Biochemist: This site on the DUF4358 domain-containing protein from Roseburia mixes leucine and tyrosine side chains with acids, bases and polar loops. How does a binder cover the greasy parts while satisfying the polar groups around them? We start from a 72-residue minibinder.

The target: MKKQKTGWKLLLMLTMLVMCVGCGAKKNTSGSVSMYDLRTAMEAADPDLPEMLNASSAEKDAEDKFSNISDMDYKKVDSYFVSYSSDGHKADEIVVIAVKDKADVDEAKESLTKHQQDRYNLLQSYEPKQVSRIQDGLVFTKGQYAVLIITSHNDDVRKAFEDTIKSK

The starting binder: MSEEERERQQRIIAALQQILEREKDRPDSNLYKILERLLRAAQRGELTPEDEKFIDLLVKMYQIGVPIPVSQ

Structure prediction before any mutation:
């Protein structure tokens, strides 16, 4: 009897079928150089970063993918990216969320703290050697940004974030 | 077993099979052994709430579709 594998194959089609019409007015159509610039600068700050995959607010399936890292109402999100290890045995992850209203930034930070704990609970079960990297991760706010950094070079990645938002 | 419960069970089984396929080159890993146990439990309708939470986190980490909602 054939299992219902077809439904899970929709992941690739989700990148083409996401109709994020509820995102409100997209403020810029320039490809969000700031989220791309942030991701690029922050990833470059860690020379030991494993191979990373990413998702961002610029993609058609952005809202669905956002639910993987935060339970925050996506209507409050201006832009975001997540960069995560392609290897499920490595904890490395970088998240930046820009909220539309600064009053919501602490909620975004709280959702990233919960996400950090979820990553700890998950990897503790099968990769306990990664637990200290998750525990040493940084979660903080700056202006309208909430940030999570789980890498082997957290302070360097944070500095890259801070330098990049200053040069905007 | 309700129809909704059966559909949820089938989605969980499919997700575990997809993750197992991605992990097939590491059959001796702790994760692979956990996945095999979870798949057997899912097929028997024996998943605990803790198991379902673990599976939900795995699905999110591997980004293999819409997260499986955990109802209260």
């Amino acid at each position: 009897m054939k299992k219902q594998k077809t439904g899970w194959k929709l992941l690739l089609m989700l990148t083409m079928l996401v109709m994020c019409v509820g995102c409100g007015a997209k403020k810029n159509t320039s490809g969000s150089v700031s989220m791309y610039d942030l991701r690029t600068a922050m990833e470059a700050a860690d020379p030991d970063l494993p191979e990373m995959l990413n998702a961002s607010s610029a993609e058609k399936d952005a809202e669905d993918k956002f639910s993987n890292i935060s339970d925050m109402d996506y209507k409050k999100v201006d832009s975001y990216f997540v960069s995560y290890s392609s290897d499920g045995h490595k904890a490395d992850e970088i998240v930046v969320i820009a909220v539309k209203d600064k009053a919501d930034v602490d909620e975004a930070k709280e959702s990233l703290t919960k996400h950090q704990q979820d990553r700890y609970n998950l990897l503790q079960s099968y990769e306990p050697k990664q637990v200290s990297r998750i525990q040493d991760g940084l979660v903080f706010t700056k202006g309208q940004y909430a940030v999570l950094i789980i890498t082997s070079h957290n302070d360097d990645v944070r500095k890259a974030f801070e330098d990049t938002i200053k040069s905007k | 077993m309700s129809e909704e419960e059966r559909e949820r069970q089938q989605r969980i089984i499919a997700a575990l099979q997809q993750i197992l396929e991605r992990e097939k080159d590491r059959p001796d890993s702790n994760l692979y052994k956990i996945l095999e146990r979870l798949l057997r439990a899912a097929q028997r309708g024996e998943l605990t709430p803790e198991d379902e939470k673990f599976i939900d986190l795995l699905v999110k980490m591997y980004q293999i579709g819409v997260p499986i909602p955990v109802s209260q």

Structural biologist: All the structures and binding effects we discuss are predicted by computation, and none is measured. At the start, the binder's third helix lies against target Asp118, Arg119, Leu122 and Ser125, and the loop after it reaches target Asn68 and Tyr84. Binder Glu23, Arg26 and Leu31 gather around target His89.

Biochemist: Take G65L. Binder Gly65, in that loop, only grazes target Asn68.

Structural biologist: The mutant ranks level with the starting design, which remains the baseline. Leu65 finds no lasting partner, so its extra hydrophobic surface probably goes unused.

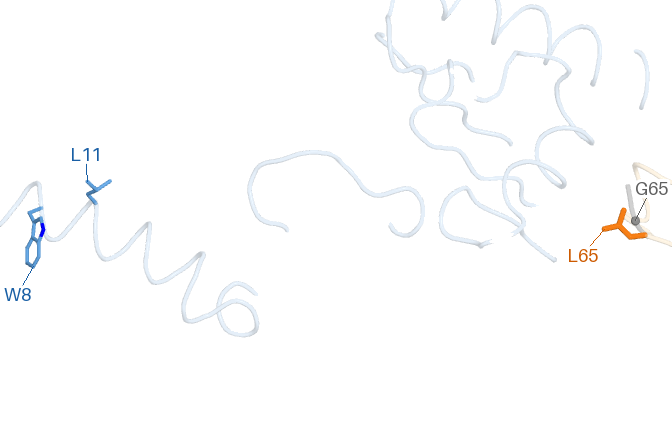
G65L with target Trp8 and Leu11, showing the old side chain in gray, the new one in orange and target residues in blue. These views use one predicted model apiece and draw its polar contacts as dashes; the text goes by what most predictions agree on, which may be fewer bonds.

Biochemist: What about Q17W? Gln17, in the binder's first helix, has no persistent contact with the target.

Structural biologist: The predicted effect is neutral, and the change is dropped. Tryptophan makes no persistent contact either, and a large ring presumably needs a surface within reach to be useful.

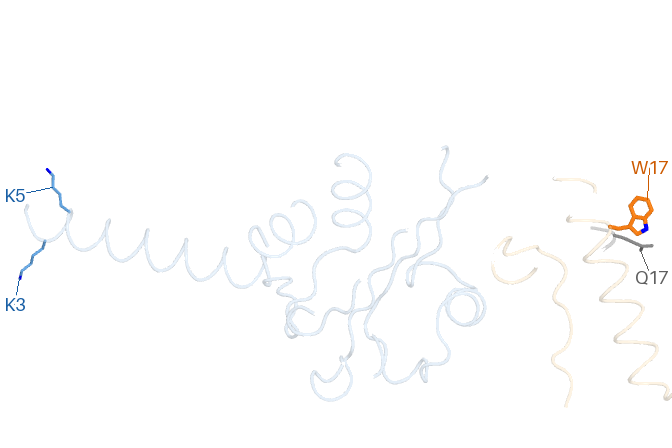
Q17W, shown with target Lys3 and Lys5.

Biochemist: K60R swaps one positive charge for another in the third helix, where binder Lys60 rests against target Asn68.

Structural biologist: It ranks higher and becomes the baseline. Arg60 still touches Asn68, and adds a hydrogen bond to the backbone of target Ser67 and a salt bridge with target Asp71. The backbone of binder Gly65 also gains a hydrogen bond to Asn68. Arginine's broad guanidinium group can serve several acceptors at once, which likely suits this polar patch.

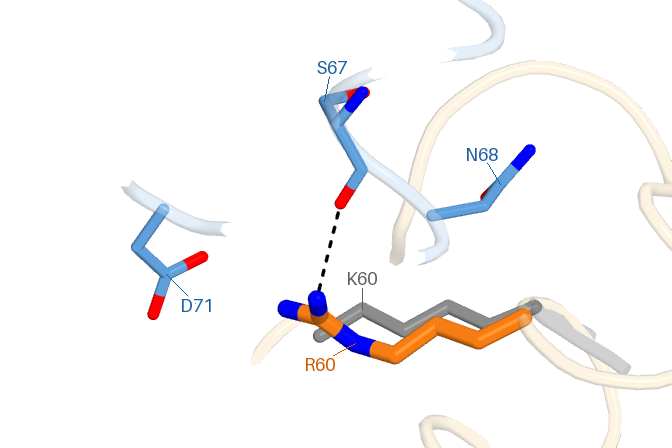
K60R beside target Ser67, Asn68 and Asp71.

Biochemist: Next door is M61N. Binder Met61 lies against target Gly88, Arg119 and Leu122.

Structural biologist: The ranking is essentially unchanged, so Met61 stays for now. Asn61 hydrogen-bonds to Arg119 and the Gly88 backbone while still touching Leu122. Those bonds may only repay the cost of stripping water from the amide.

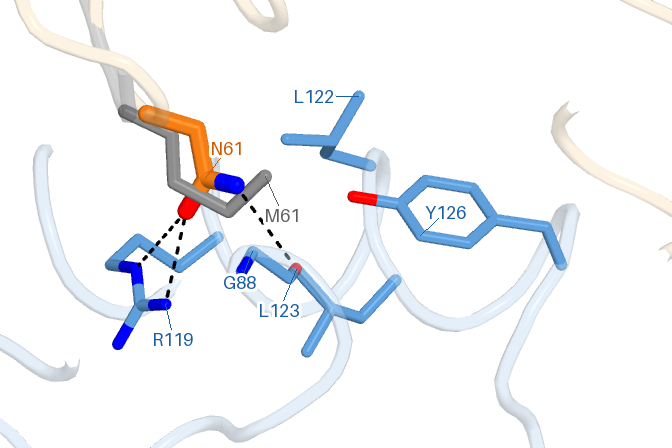
M61N among target Gly88, Arg119, Leu122, Leu123 and Tyr126.

Biochemist: And E23M? Glu23, in the binder's first helix, hydrogen-bonds to target His89.

Structural biologist: The predicted effect is strongly negative. Met23 leans on target Gly88 and His89 without the hydrogen bond, and the binder shifts. Binder Arg22 picks up contacts with target Tyr84, Ser85 and Gly88, but the salt bridge from binder Arg26 to target Asp87 goes. Binder Leu31 also loses His89, and binder Phe54 loses target Ser125. I infer that the glutamate helps hold the whole binder in register, so we keep it.

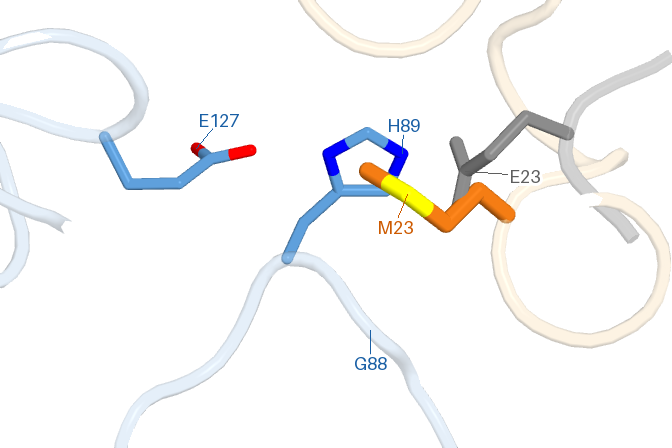
E23M with target Gly88, His89 and Glu127.

Biochemist: L57Y puts a phenol in the third helix, where binder Leu57 sits against target Asp118 and Leu122.

Structural biologist: This mutant ranks far lower and is discarded. The prediction cannot place it reliably on the target, so there are no new contacts to interpret. Tyrosine may simply be too long and rigid for the space leucine fills.

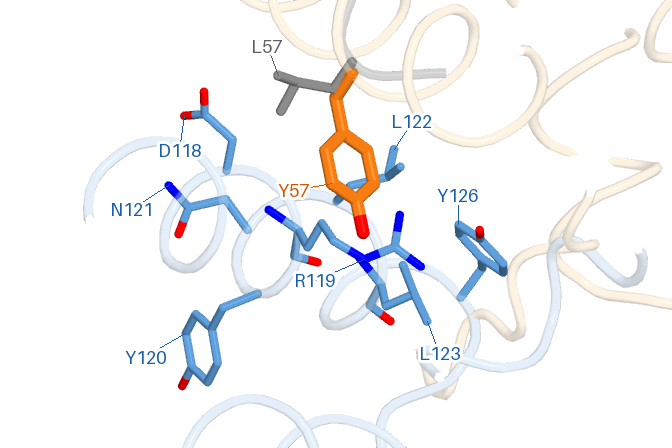
L57Y laid onto the earlier design's pose, with target Asp118, Arg119, Tyr120, Asn121, Leu122, Leu123 and Tyr126.

Biochemist: M61A trims the methionine that meets target Gly88, Arg119 and Leu122 down to a methyl group.

Structural biologist: The predicted effect is positive, and the baseline now carries K60R/M61A. Ala61 only brushes target Tyr84, Arg119 and Leu122, so its contacts don't explain the gain. Alanine favors helices, and its small size may let the neighbors settle. That would fit asparagine's neutral result, since it is larger and a poorer helix former.

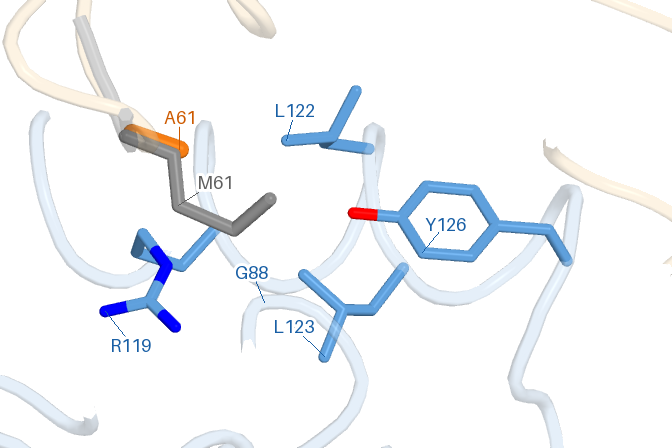
M61A among target Gly88, Arg119, Leu122, Leu123 and Tyr126.

Biochemist: What does R22M do? Binder Arg22, in the first helix, has only glancing contact with target Leu53 and Ser86.

Structural biologist: It ranks alongside the baseline and isn't adopted. Met22 has no regular contact with the target. In this pose, the arginine apparently contributes little that could be lost.

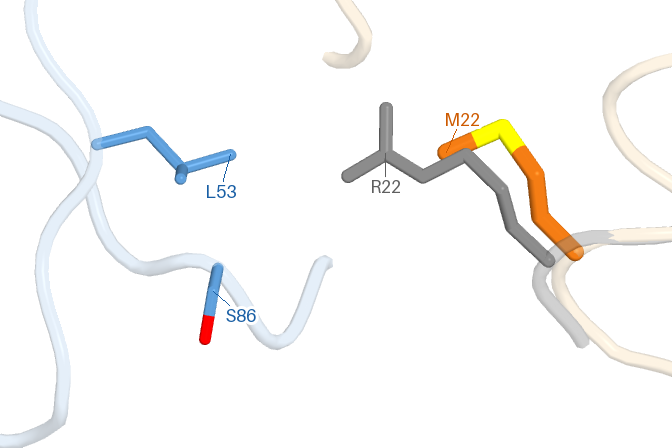
R22M near target Leu53 and Ser86.

Biochemist: R60K restores lysine, now with Ala61 beside it. Binder Arg60 has been engaging target Ser67, Asn68 and Asp71.

Structural biologist: The mutant ranks lower, so arginine stays. Lys60 retains only the contact with Asn68. Binder Gly65 loses its hydrogen bond, and binder Val66 leaves target Asp64. Binder Gln63 gains a hydrogen bond to Asn68, and binder Lys53 is no longer close to the like charge of target Lys114, but these don't appear to compensate. Arginine is preferred with either Met61 or Ala61, which suggests that positive charge alone is insufficient.

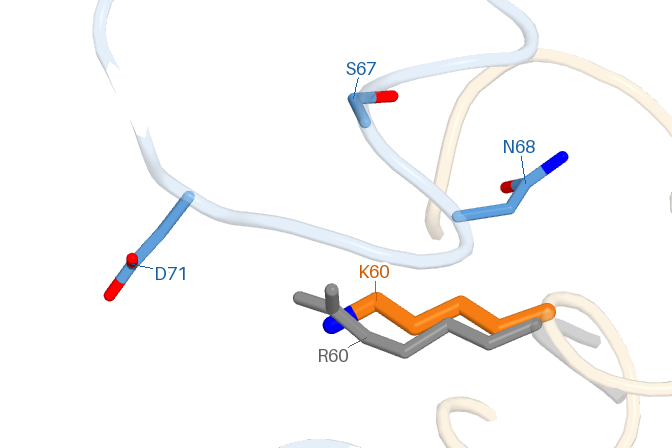
R60K beside target Ser67, Asn68 and Asp71.

Biochemist: How about I34K in the second helix? Binder Ile34 just skims target Ser125 and Tyr126.

Structural biologist: The predicted effect is negligible, and the baseline stands. Lys34 skims Ser125 alone. Elsewhere, binder Leu58 gains target Tyr126 and binder Gln63 bonds to target Asn68, while binder Phe54 loses Ser125. Position 34 is probably peripheral enough for a charge to stay in water.

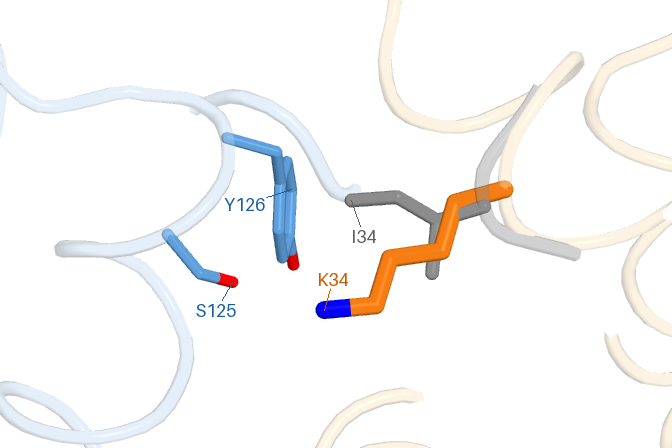
I34K near target Ser125 and Tyr126.

Biochemist: L31I exchanges isomers in the same helix. Binder Leu31 contacts both target His89 and Tyr126.

Structural biologist: That ranks far lower, and we keep leucine. Ile31 holds on to Tyr126 but loses His89, although binder Gln63 gains contact with target Asn68. Isoleucine branches closer to the backbone, and that shape likely cannot span both rings. Equal hydrophobic bulk does not guarantee an equal fit.

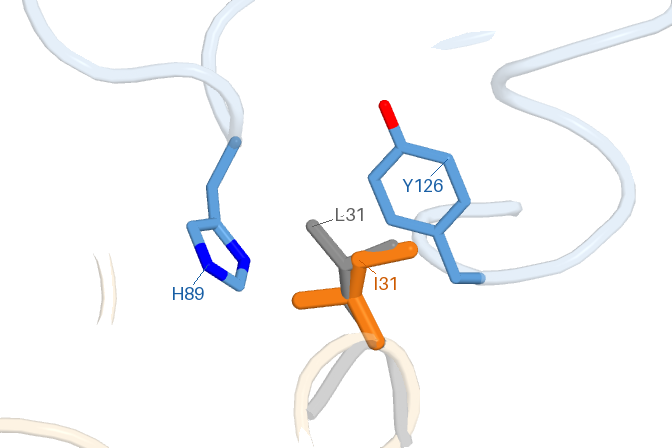
L31I with target His89 and Tyr126.

Biochemist: I34Y offers an aromatic ring where binder Ile34 lightly touches target Ser125 and Tyr126.

Structural biologist: The ranking hardly moves, so Ile34 remains. Tyr34 forms no lasting contact with the target, while binder Gln63 again bonds to target Asn68. With lysine and tyrosine both tolerated, this position seems to matter little to the interface.

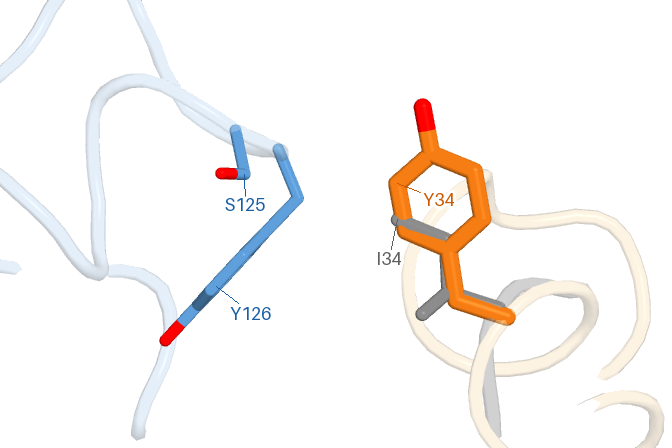
I34Y near target Ser125 and Tyr126.

Biochemist: F54W enlarges a ring in the third helix. Binder Phe54 nestles against target Leu122, Ser125 and Tyr126.

Structural biologist: Here the predicted effect is strongly negative, and phenylalanine stays. Trp54 still meets Leu122 and Ser125 but loses Tyr126. The wider indole probably cannot sit the way the phenyl ring does, so the larger side chain reaches less of this patch.

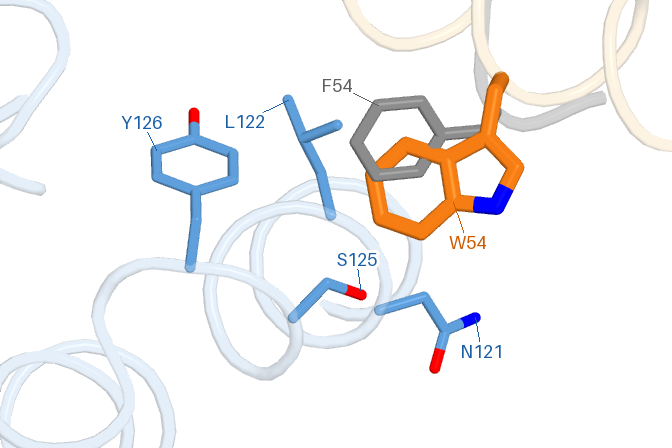
F54W with target Asn121, Leu122, Ser125 and Tyr126.

Biochemist: V59I adds a carbon in that helix, where binder Val59 makes only faint contact with target Asn68.

Structural biologist: It ranks lower and is set aside. Ile59 touches Asn68 just as faintly, so its own contacts offer no explanation. Binder Gln63 moves against Asn68, and binder Gly65 loses its backbone hydrogen bond there. The added bulk may nudge the binder's loop out of place.

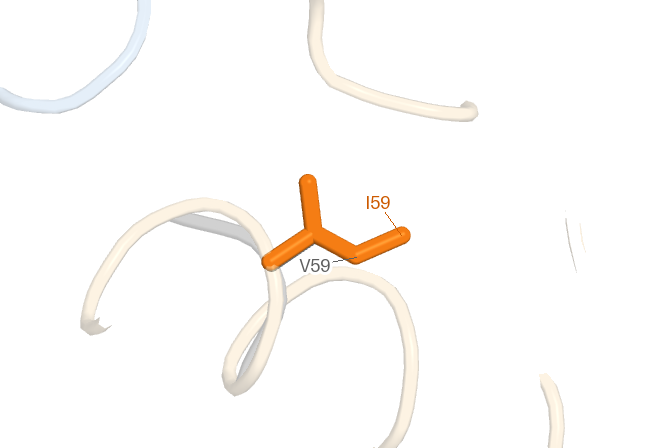
V59I, with no target residue close enough to be drawn.

Biochemist: What happens with G65H? In the current baseline, the backbone of binder Gly65 hydrogen-bonds to target Asn68.

Structural biologist: The predicted effect is negative, so glycine is retained. His65 has no stable contact with the target. Binder Arg60 loses its salt bridge to target Asp71, and binder Val66 loses target Asp64. Binder Gln63 gains contact with Asn68, and binder Lys53 parts from target Lys114. Glycine may permit a backbone shape that supports the network around Arg60. Leucine was tolerated here, but that was before Arg60 and the Gly65 hydrogen bond were present.

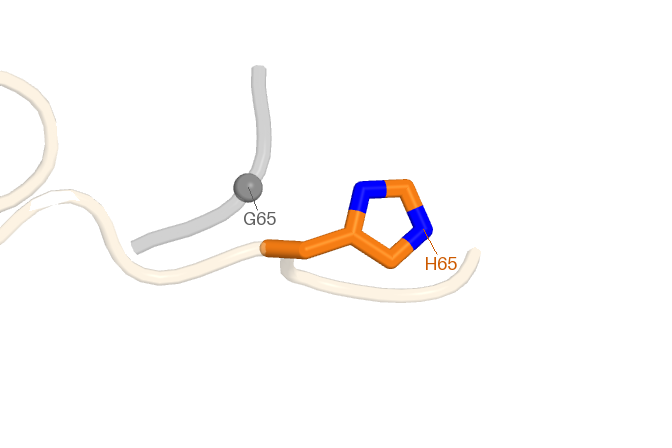
G65H, with no target residue near enough to appear.

Biochemist: P67R lies further along that loop. Binder Pro67 rests on target Ser67 and Asn68.

Structural biologist: The mutant ranks far lower and isn't kept. Binder Arg67 touches target Ser67, hydrogen-bonds to its backbone and forms a salt bridge with target Asp71. Binder Arg60 loses those same bonds and instead pairs with target Asp118, close to the like charge of target Lys114. Binder Lys53 leaves Lys114, and binder Gln63 bonds to target Asn68. The new arginine seems to displace an existing partner, and the loop probably misses proline's rigidity too.

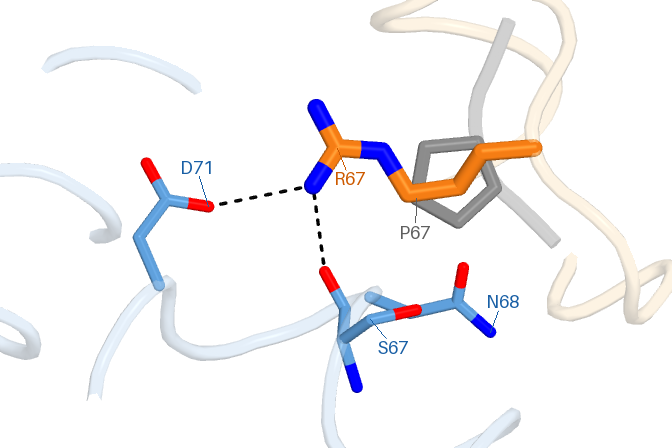
P67R beside target Ser67, Asn68 and Asp71.

Biochemist: Which design comes out best overall?

Structural biologist: The one carrying K60R/M61A. It ranks far higher than the start, and its interface is predicted with confidence.

Its sequence: MSEEERERQQRIIAALQQILEREKDRPDSNLYKILERLLRAAQRGELTPEDEKFIDLLVRAYQIGVPIPVSQ

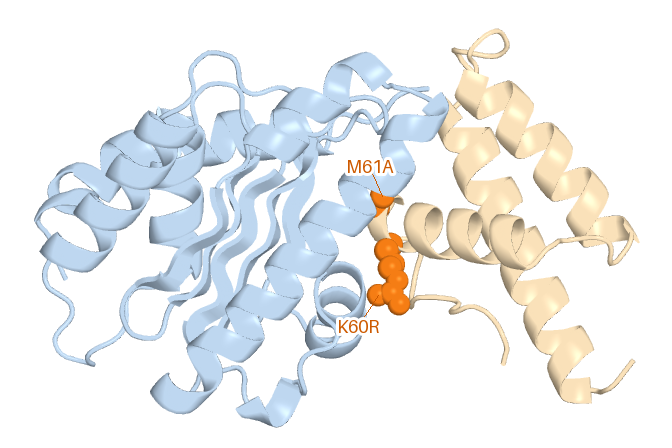
The whole final complex, with the target pale blue, the binder pale orange and the side chains that differ from the start as orange spheres.

Biochemist: So what does this target want from a binder?

Structural biologist: The predictions favor a closely fitted hydrophobic center. Binder Phe54, Leu57 and Leu58 cover target Leu122, while binder Leu31 spans target His89 and Tyr126. Alanine is the preferred side chain among those tried at binder position 61.

Around that center, they favor well-placed polar groups. On one side, binder Glu23 hydrogen-bonds to target His89, and binder Arg26 engages His89 and Asp87. On the other, binder Arg60 reaches target Ser67, Asn68 and Asp71, apparently supported by a loop that keeps Gly65 and Pro67.

They weigh against larger side chains at binder positions 54, 57 and 59, isoleucine at 31, methionine at 23, histidine at 65, and an arginine at 67 competing for Arg60's partners. The changes tried at 17, 22 and 34 make little predicted difference. New contacts seem worthwhile only when the existing fit survives them.